# Fitting a minibinder to a UPF0102 protein

On one face of the UPF0102 protein DCY06_09230, from the Bacteroidota/Chlorobiota group, a helix presents a mix of greasy and charged side chains, flanked by strands and loops. A 91-residue minibinder covers this surface with its own helix and part of its sheet.

Target sequence: MKSPVNLKPKCVYKNRLGKSGEIIAMNYLKESGLKFLKANYRFQRAEIDLIFEDVSNKTLIFAEVKTRKNKNFGEPEESVTPFKMENIRKAALGFIFENELYSAHDLRIDIVSILFTDGIPDINHIKNAF

Starting binder: QMVASSSAELLPDNTLVVIVTASRSDGSVFKLIAERKFDTKKGKFEPMKLKFKGTGTRDAIIEFLDYLNKVYNSSVAAARKELRRRERRAQ

Backbone model:
Amino acid sequence: MKSPVNLKPKCVYKNRLGKSGEIIAMNYLKESGLKFLKANYRFQRAEIDLIFEDVSNKTLIFAEVKTRKNKNFGEPEESVTPFKMENIRKAALGFIFENELYSAHDLRIDIVSILFTDGIPDINHIKNAF
Amino acid sequence: QMVASSSAELLPDNTLVVIVTASRSDGSVFKLIAERKFDTKKGKFEPMKLKFKGTGTRDAIIEFLDYLNKVYNSSVAAARKELRRRERRAQ
């Protein structure tokens, strides 16, 4: 009978949930026909995970990505605090001022929620969340 | 340094409209219109539509956004009080 050997590489292997979620969300939004503009945009201390354009509707889409583990661990749902919403709004308007090409576009703030169940992502795209 | 004005109104159809304008001595000018309709069936506001125009420095936009957040938060609080009043009168 053989017992498996515990190796340090396994620990490093498991610490990338949030980054994987952002990549999954970016690919999901691209595949839905949106034009990618920017990732990880910052304005002062506010940050927006992903910025896309819906060219057909002249709309900027500011997407916040939420990743969580299996529900059995009590992970938070798709909620965004008022303070976080305020910061997303600041960063979105900052982006428009820094990129005058979009000054006539409408604004949309979306949540892309990703629940990992046994390593398999389940995507819930909440349009016009705020 | 900044001269600003704002208005907020909850329309008869339960749409909250917030308008904020500002100007600064350095020539910066900003205008923002935010609209949110309250869905009486679901008991919550629908997603926000924003229109924002302006020109100015980065310092000017930062100052404007801080003012906007104060006005917006106050406007939502007042709208929720009025929505509760309208709900009572509808019954």
């Amino acid at each position: 009978m053989k017992s498996p050997v515990n190796l340090k590489p396994k620990c490093v292997y498991k610490n990338r949930l949030g980054k994987s979620g952002e990549i999954i969300a970016m690919n999901y939004l691209k595949e839905s026909g949106l034009k990618f503009l920017k990732a990880n945009y910052r304005f002062q201390r506010a940050e927006i995970d992903l910025i896309f354009e819906d060219v057909s509707n002249k709309t900027l889409i500011f997407a916040e990505v939420k990743t969580r583990k299996n529900k059995n661990f009590g992970e938070p749902e798709e909620s965004v605090t008022p303070f976080k919403m305020e910061n997303i709004r600041k960063a979105a308007l900052g982006f428009i001022f820094e990129n005058e090409l979009y000054s006539a576009h409408d604004l949309r703030i979306d949540i892309v929620s990703i629940l990992f169940t046994d390593g398999i992502p389940d995507i819930n795209h909440i349009k016009n969340a705020f | 340094q900044m001269v600003a004005s704002s208005s907020a109104e909850l329309l008869p159809d339960n749409t909250l409209v917030v308008i904020v304008t500002a100007s600064r001595s350095d020539g910066s000018v900003f205008k923002l219109i935010a609209e949110r309709k309250f869905d009486t069936k679901k008991g919550k506001f629908e997603p926000m539509k924003l229109k924002f125009k302006g020109t100015g420095t980065r310092d000017a936009i930062i100052e404007f956004l801080d003012y906007l957040n104060k006005v917006y938060n106050s406007s939502v609080a007042a709208a929720r009080k009025e929505l509760r009043r309208r709900e009572r009168r509808a019954q």

All structures and binding outcomes here come from a structure prediction model, and none is measured in the lab. Each variant is built on the working design, meaning the best so far, and compared with it. Mutations are always in the binder, and target residues are identified as such.

## Strand 5 and the binder helix

Variant 1 makes three mutations on strand 5: L50K, F52Q and G54Y. In the starting design, L50 rests on target L107, F52 covers target L93 and F97, and G54 only grazes that F97. Predicted affinity falls sharply. The model finds no reliable placement for the binder, possibly because two polar side chains now face a greasy surface.

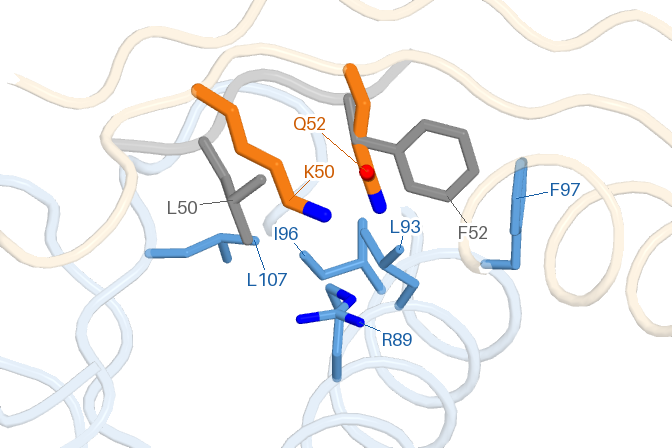
L50K and F52Q overlaid on the earlier pose near target L93, F97 and L107, with old side chains gray, new ones orange and target residues blue. Throughout, dashed lines are the polar contacts of just the one model drawn; a bond that most other predictions lack is treated as absent in the text.

Variant 2 combines F52W, R58F and Y72D. F52 lies on target L93 and F97, R58 touches target F43 and forms a salt bridge with target E98, and Y72 leans on target R89. The set is computed to be highly unfavorable. No dependable pose emerges, but phenylalanine cannot keep the salt bridge, which may be part of the cost.

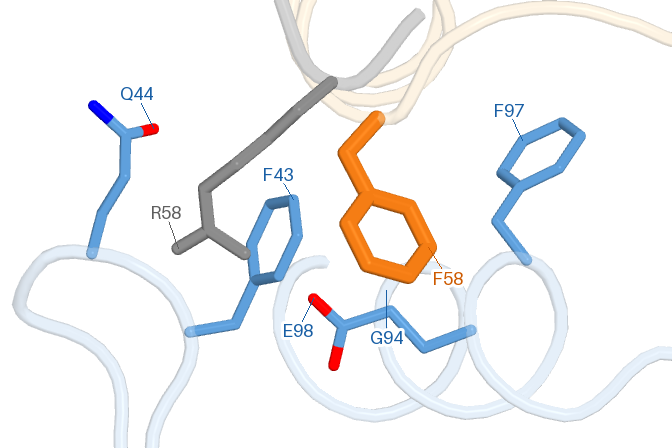
R58F overlaid on the earlier pose, beside target F43, F97 and E98.

Variant 3 carries P47R, F52T and D66K. P47 sits against target N128, F52 against target L93 and F97, and D66 pairs with target K90. It underperforms badly in silico. The binding mode is uncertain, though placing one lysine opposite another is a plausible liability.

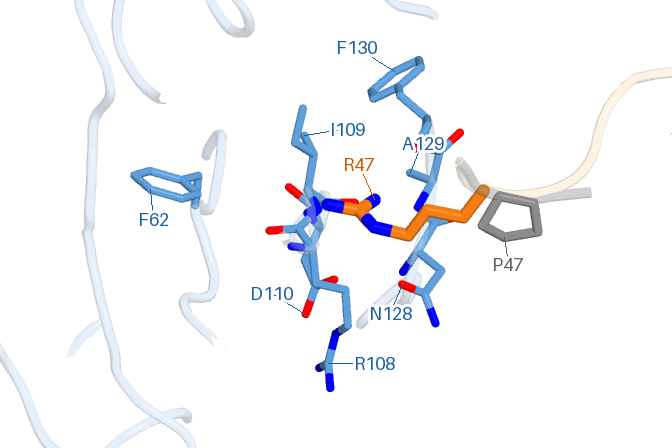
P47R superimposed on the earlier pose, near target R108, N128 and F130.

Variant 4 brings L50V, G54W and I62R. L50 meets target L107, G54 hardly reaches target F97, and I62 lies against target F43 and Q44. Predicted affinity falls. With no trustworthy pose, there are no contacts to explain the loss.

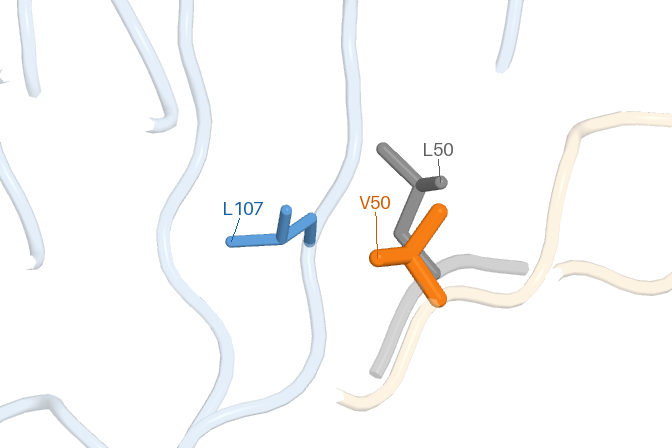
L50V overlaid on the earlier pose, next to target L107.

Variant 5 joins F52T, I61F and L68F. Beforehand, F52 covers target L93 and F97, I61 touches target F43 and F97, and L68 just brushes target L93. Predicted affinity rises sharply, and this becomes the working design.

F61 now spans target F43, G94 and F97, F68 reaches target L93, and T52 hydrogen-bonds to the backbone of target S103. Binder K44, F45 and K49 also gain polar links to target K127, N128 and D106, respectively. A glycine leaves a hollow in a helix surface, so a ring may fit well over target G94, though no single mutation can take the credit. F52T also appears in variant 3, so its company evidently matters.

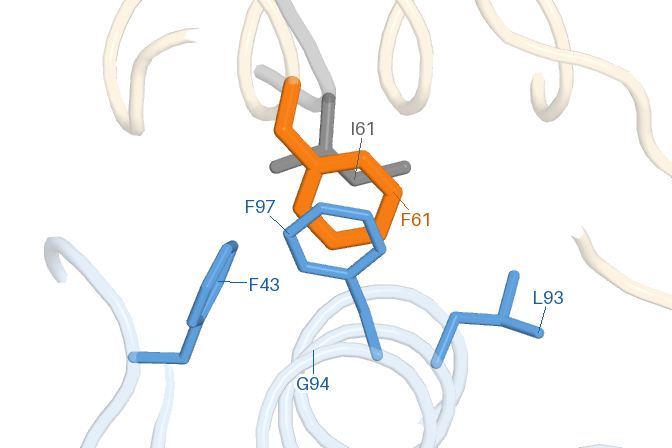
I61F among target F43, L93, G94 and F97.

## The helix opposite target K90

Variant 6 introduces R36G, L65Q and N73D. On strand 3, R36 hydrogen-bonds to target N128 and the backbone of target F130. On the helix, L65 nestles among target F43, K90 and L93, and N73 bonds to target R89. The combination is computed to be strongly unfavorable. G36 and D73 hold no lasting contact, Q65 lets go of target L93, and the pose shifts. Lost hydrogen bonds and a polar group in a greasy site could both contribute.

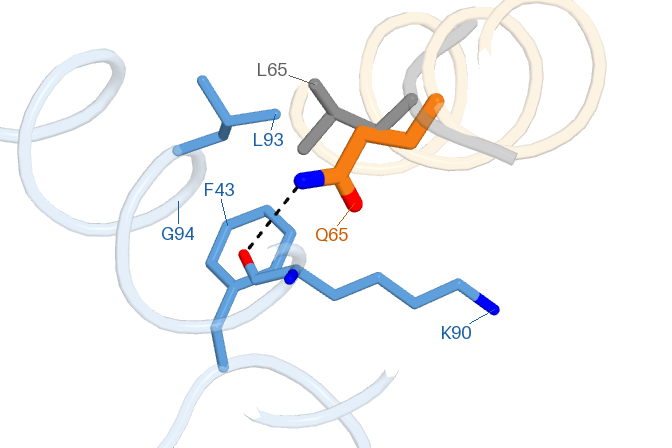
L65Q beside target F43, K90, L93 and G94.

Variant 7 consists of L32F, L65V and D66P. L32, on strand 3, touches target L93, L65 contacts target F43, K90 and L93, and D66 pairs with that lysine. It underperforms the working design in silico. F32 keeps its contact, but V65 reaches only target K90 and the salt bridge disappears. Proline may also strain the helix, since it lacks a backbone amide hydrogen.

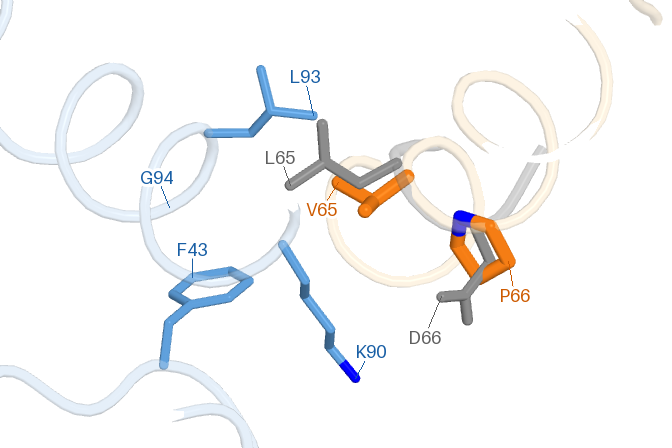
L65V and D66P opposite target F43, K90 and L93.

Variant 8 makes P47E, F61R and L65K. P47 rests on target R108 and N128, while F61 and L65 together cover target F43, K90, L93, G94 and F97. Predicted affinity falls steeply. The model cannot place the binder with confidence, probably because burying charges in the hydrophobic center is costly.

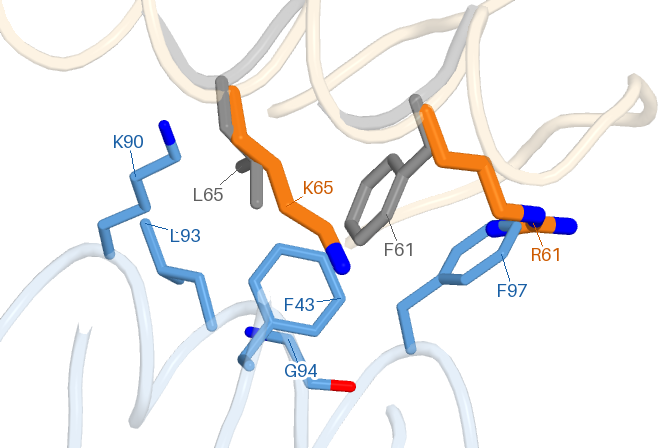
L65K and F61R overlaid on the earlier pose, near target F43, K90, L93 and F97.

Variant 9 pairs L50I with D66K. L50 touches target L93 and L107, and D66 makes its salt bridge with target K90. This pair is computed to be very unfavorable. I50 retains only target L107, K66 finds no stable partner, and binder F61 comes away from target F43. Variants 3, 7 and 9 all remove D66 and all fare worse, suggesting that the acid matters, although it never changes alone.

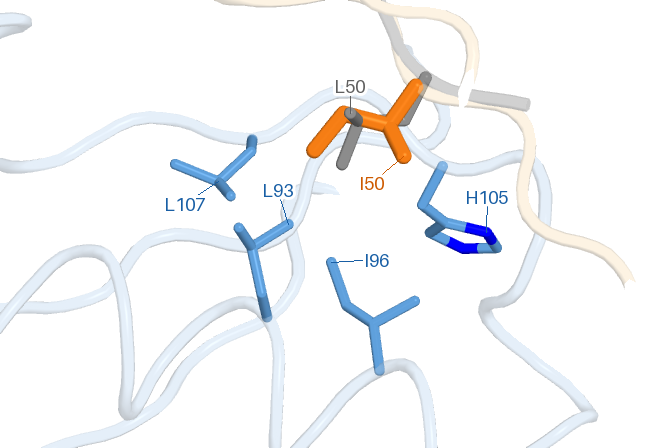
L50I near target L93, I96, H105 and L107.

## Around target F43, L93 and F97

Variant 10 applies F45L, G54L and F68Y. F45, on strand 4, bonds through its backbone to target N128, G54 has no lasting contact, and F68 lies on target L93. It outperforms in silico, and all three mutations carry forward. L54 now presses against target F97, while L45 and Y68 preserve the earlier contacts. Covering that ring plausibly outweighs the loss of binder K49's salt bridge and of L50's contact with target L93, but G54L is not tested alone.

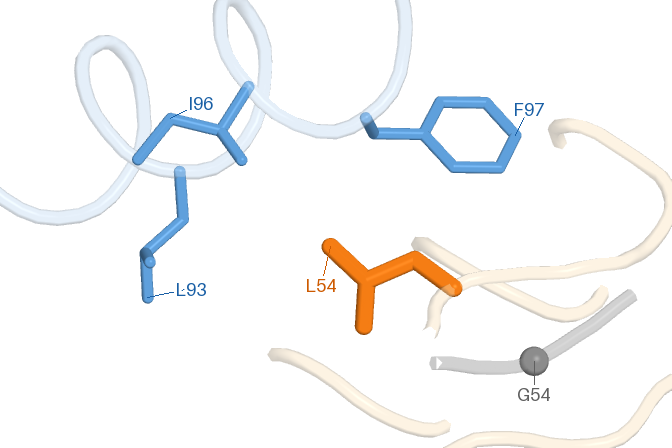
G54L beside target L93, I96 and F97.

Variant 11 has L50Y and F61M. L50 touches target L107 and bonds through its backbone to target D106, while F61 covers target F43, L93, G94 and F97. Predicted affinity falls. Y50 adds contact with target L93 but lacks the backbone bond, M61 misses target G94, and binder T52 parts from target S103. A less well seated strand or the missing ring at 61 could be responsible.

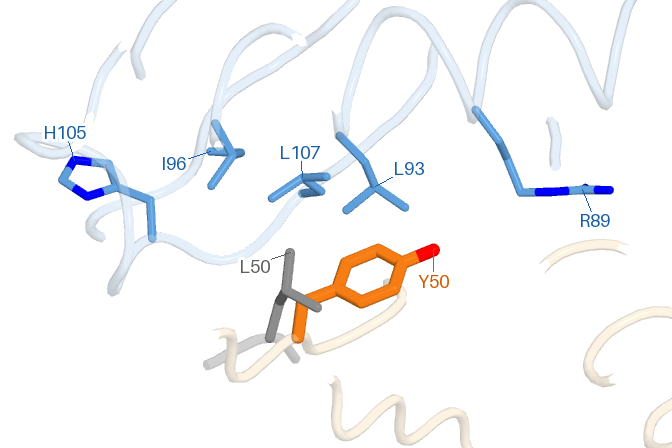
L50Y among target R89, L93, I96 and L107.

Variant 12 combines L45F, a return to the starting residue, with I62G. The L45 backbone bonds to target N128, and I62 rests on target F43 and Q44. The pair is computed to be favorable and enters the working design.

F45 keeps the backbone bond, and G62 only skims the target. Elsewhere, binder K44, M48 and K49 gain contacts with target N128, L107 and D106, while T52 loses its backbone bond to target S103 and F61 leaves target G94. The smaller residue may let the binder settle differently, but the contacts at the mutated sites do not explain the gain.

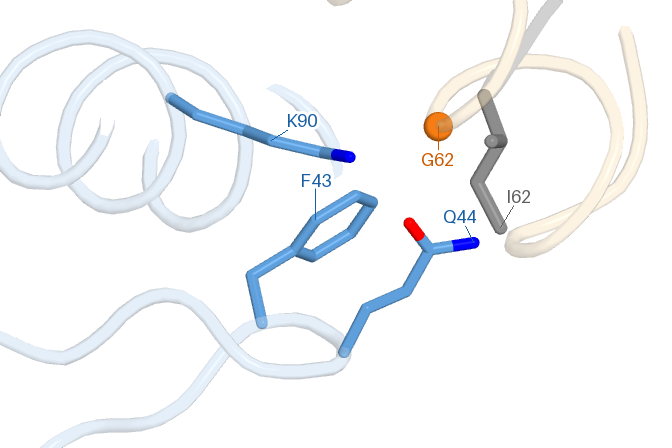
I62G opposite target F43, Q44 and K90.

## The rim near target D106 and E98

Variant 13 makes E46K, K49E and L54V. E46 grazes target N128, K49 forms a salt bridge with target D106, and L54 lies on target F97. Predicted affinity is about level, so the working design stays. K46 remains peripheral, V54 still reaches the ring, and E49 puts like charges close together. The salt bridge at 49 therefore seems dispensable, unless another mutation compensates.

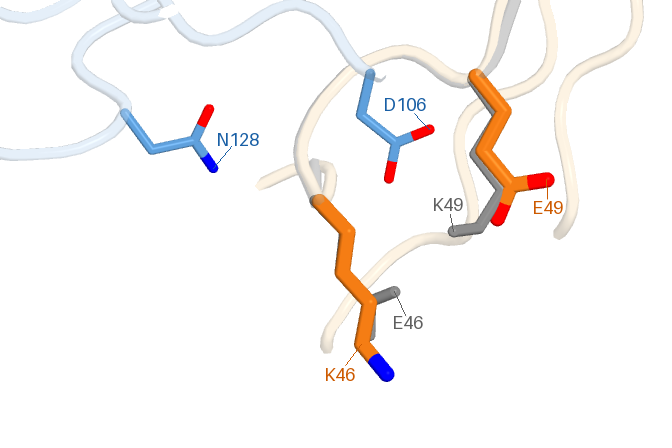
K49E and E46K near target D106 and N128.

Variant 14 couples R58K with F61L. R58 bonds to the backbone of target R42, leans on target F43 and pairs with target E98, while F61 touches target F43, L93 and F97. The result is computed to be roughly neutral and is not kept. K58 scarcely meets target E98 and L61 loses target L93. New contacts from binder L32 and T52 to target F97 may make up the difference.

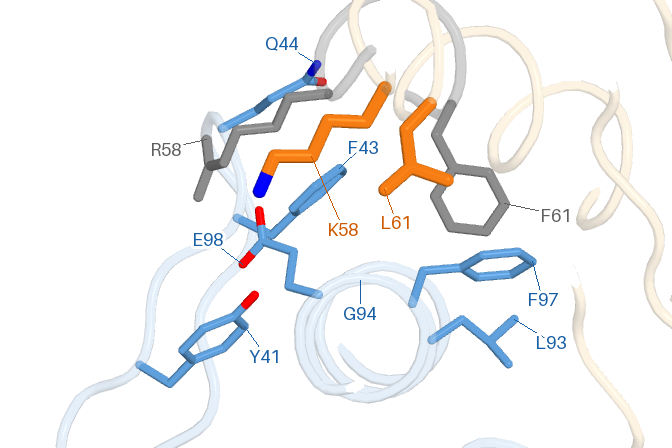
F61L and R58K beside target F43, L93, F97 and E98.

Variant 15 puts R58K with A4I. A4, on strand 1, has no regular target partner, and R58 engages target R42, F43 and E98. It roughly ties in silico, leaving the working design unchanged. I4 makes no steady contact, and this time K58 keeps both the salt bridge and target F43. Either positive side chain appears to serve here.

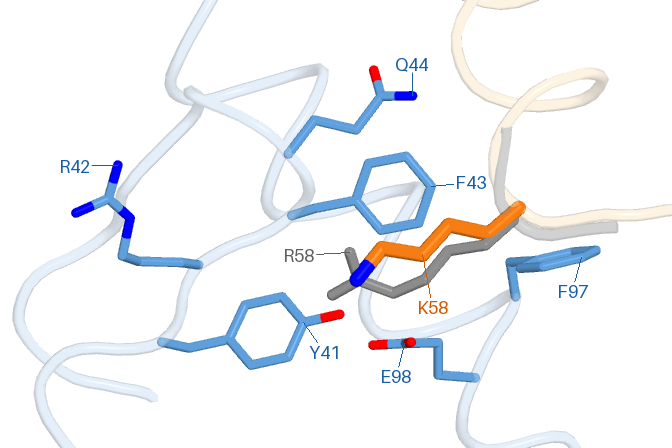
R58K near target R42, F43 and E98.

## The target's strands and loops

Variant 16 brings M48Y and G62W. M48 touches target L107 and pairs with it backbone to backbone, while G62 brushes target F43, Q44 and K90. Predicted affinity hardly moves, and neither mutation carries forward. Y48 preserves the pairing, and W62 spreads over target F43, Q44, R45, A46 and K90. Binder R36, L50 and R58 lose contacts, however, which may cancel any benefit from the broader coverage.

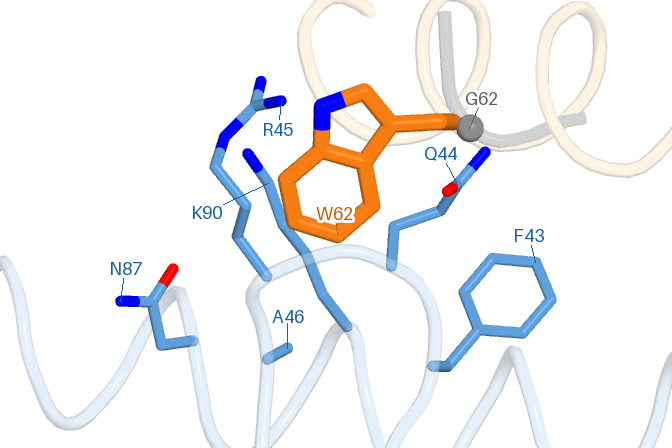
G62W against target F43, Q44, R45, A46 and K90.

Variant 17 carries R36Y and K49Q. R36 hydrogen-bonds to target N128 and F130, and K49 pairs with target D106. It underperforms by a wide margin in silico. Y36 has no stable contact, Q49 hardly reaches its partner, and binder K44 and F45 lose their bonds to target K127 and N128. Since variant 13 tolerates a charge reversal at 49, losing the arginine is the likelier cause.

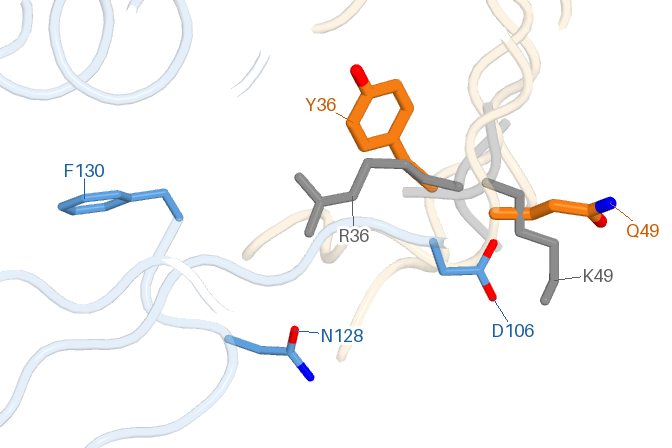
R36Y and K49Q near target D106, N128 and F130.

Variant 18 combines L50E, G62D and N69H. L50 rests on target L93, G62 skims target F43, Q44 and K90, and N69 hydrogen-bonds to target R89 and the backbone of target E86. The set is computed to be unfavorable. In a shifted pose, E50 forms a salt bridge with target R89 and D62 bonds to target Q44, while H69 merely touches target E86. The new polar links apparently fail to repay those lost at binder positions 36, 44 and 69.

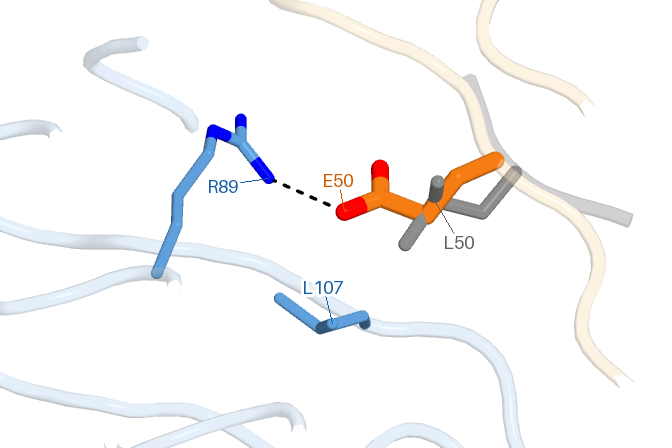
L50E near target R89 and L107, with the old binder overlaid on the new pose.

## The whole interface

The best design overall is variant 12. It differs from the start by F52T, G54L, I61F, I62G and L68Y, far outperforms it in silico, and has a confidently predicted interface.

Final binder: QMVASSSAELLPDNTLVVIVTASRSDGSVFKLIAERKFDTKKGKFEPMKLKTKLTGTRDAFGEFLDYYNKVYNSSVAAARKELRRRERRAQ

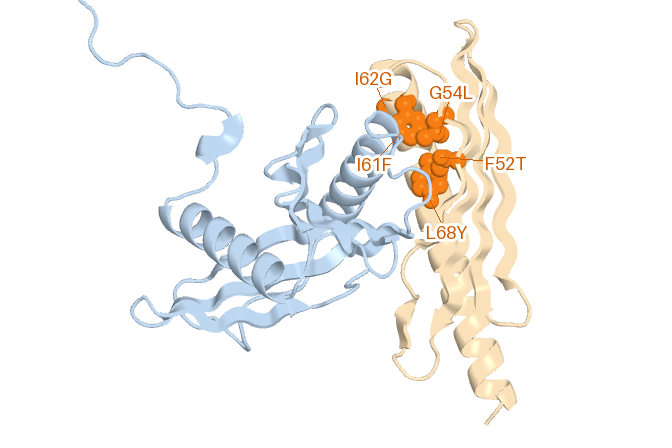
The final complex, with the target pale blue, the binder pale orange and side chains that differ from the start as orange spheres.

Because the mutations come in groups, preferences at single positions remain inferences. The predictions favor a hydrophobic center over target F43, L93 and F97, built from binder F61 and L65 and surrounded by L32, L50, L54 and Y68. Leucine at 61 and valine at 54 appear acceptable, and position 62 accommodates both glycine and tryptophan.

Around that center, they favor matched polar partners: an acid at binder 66 for target K90, arginine or lysine at 58 for target E98, and asparagines at 69 and 73 for target E86 and R89. On the sheet, arginine at 36 appears to anchor the target's C-terminal loop together with K44 and the F45 backbone, while residue 48 pairs with the backbone of target L107.

The changes to avoid, according to the predictions, are charged or strongly polar side chains at binder 50, 61 and 65, lysine or proline at 66, and the loss of R36.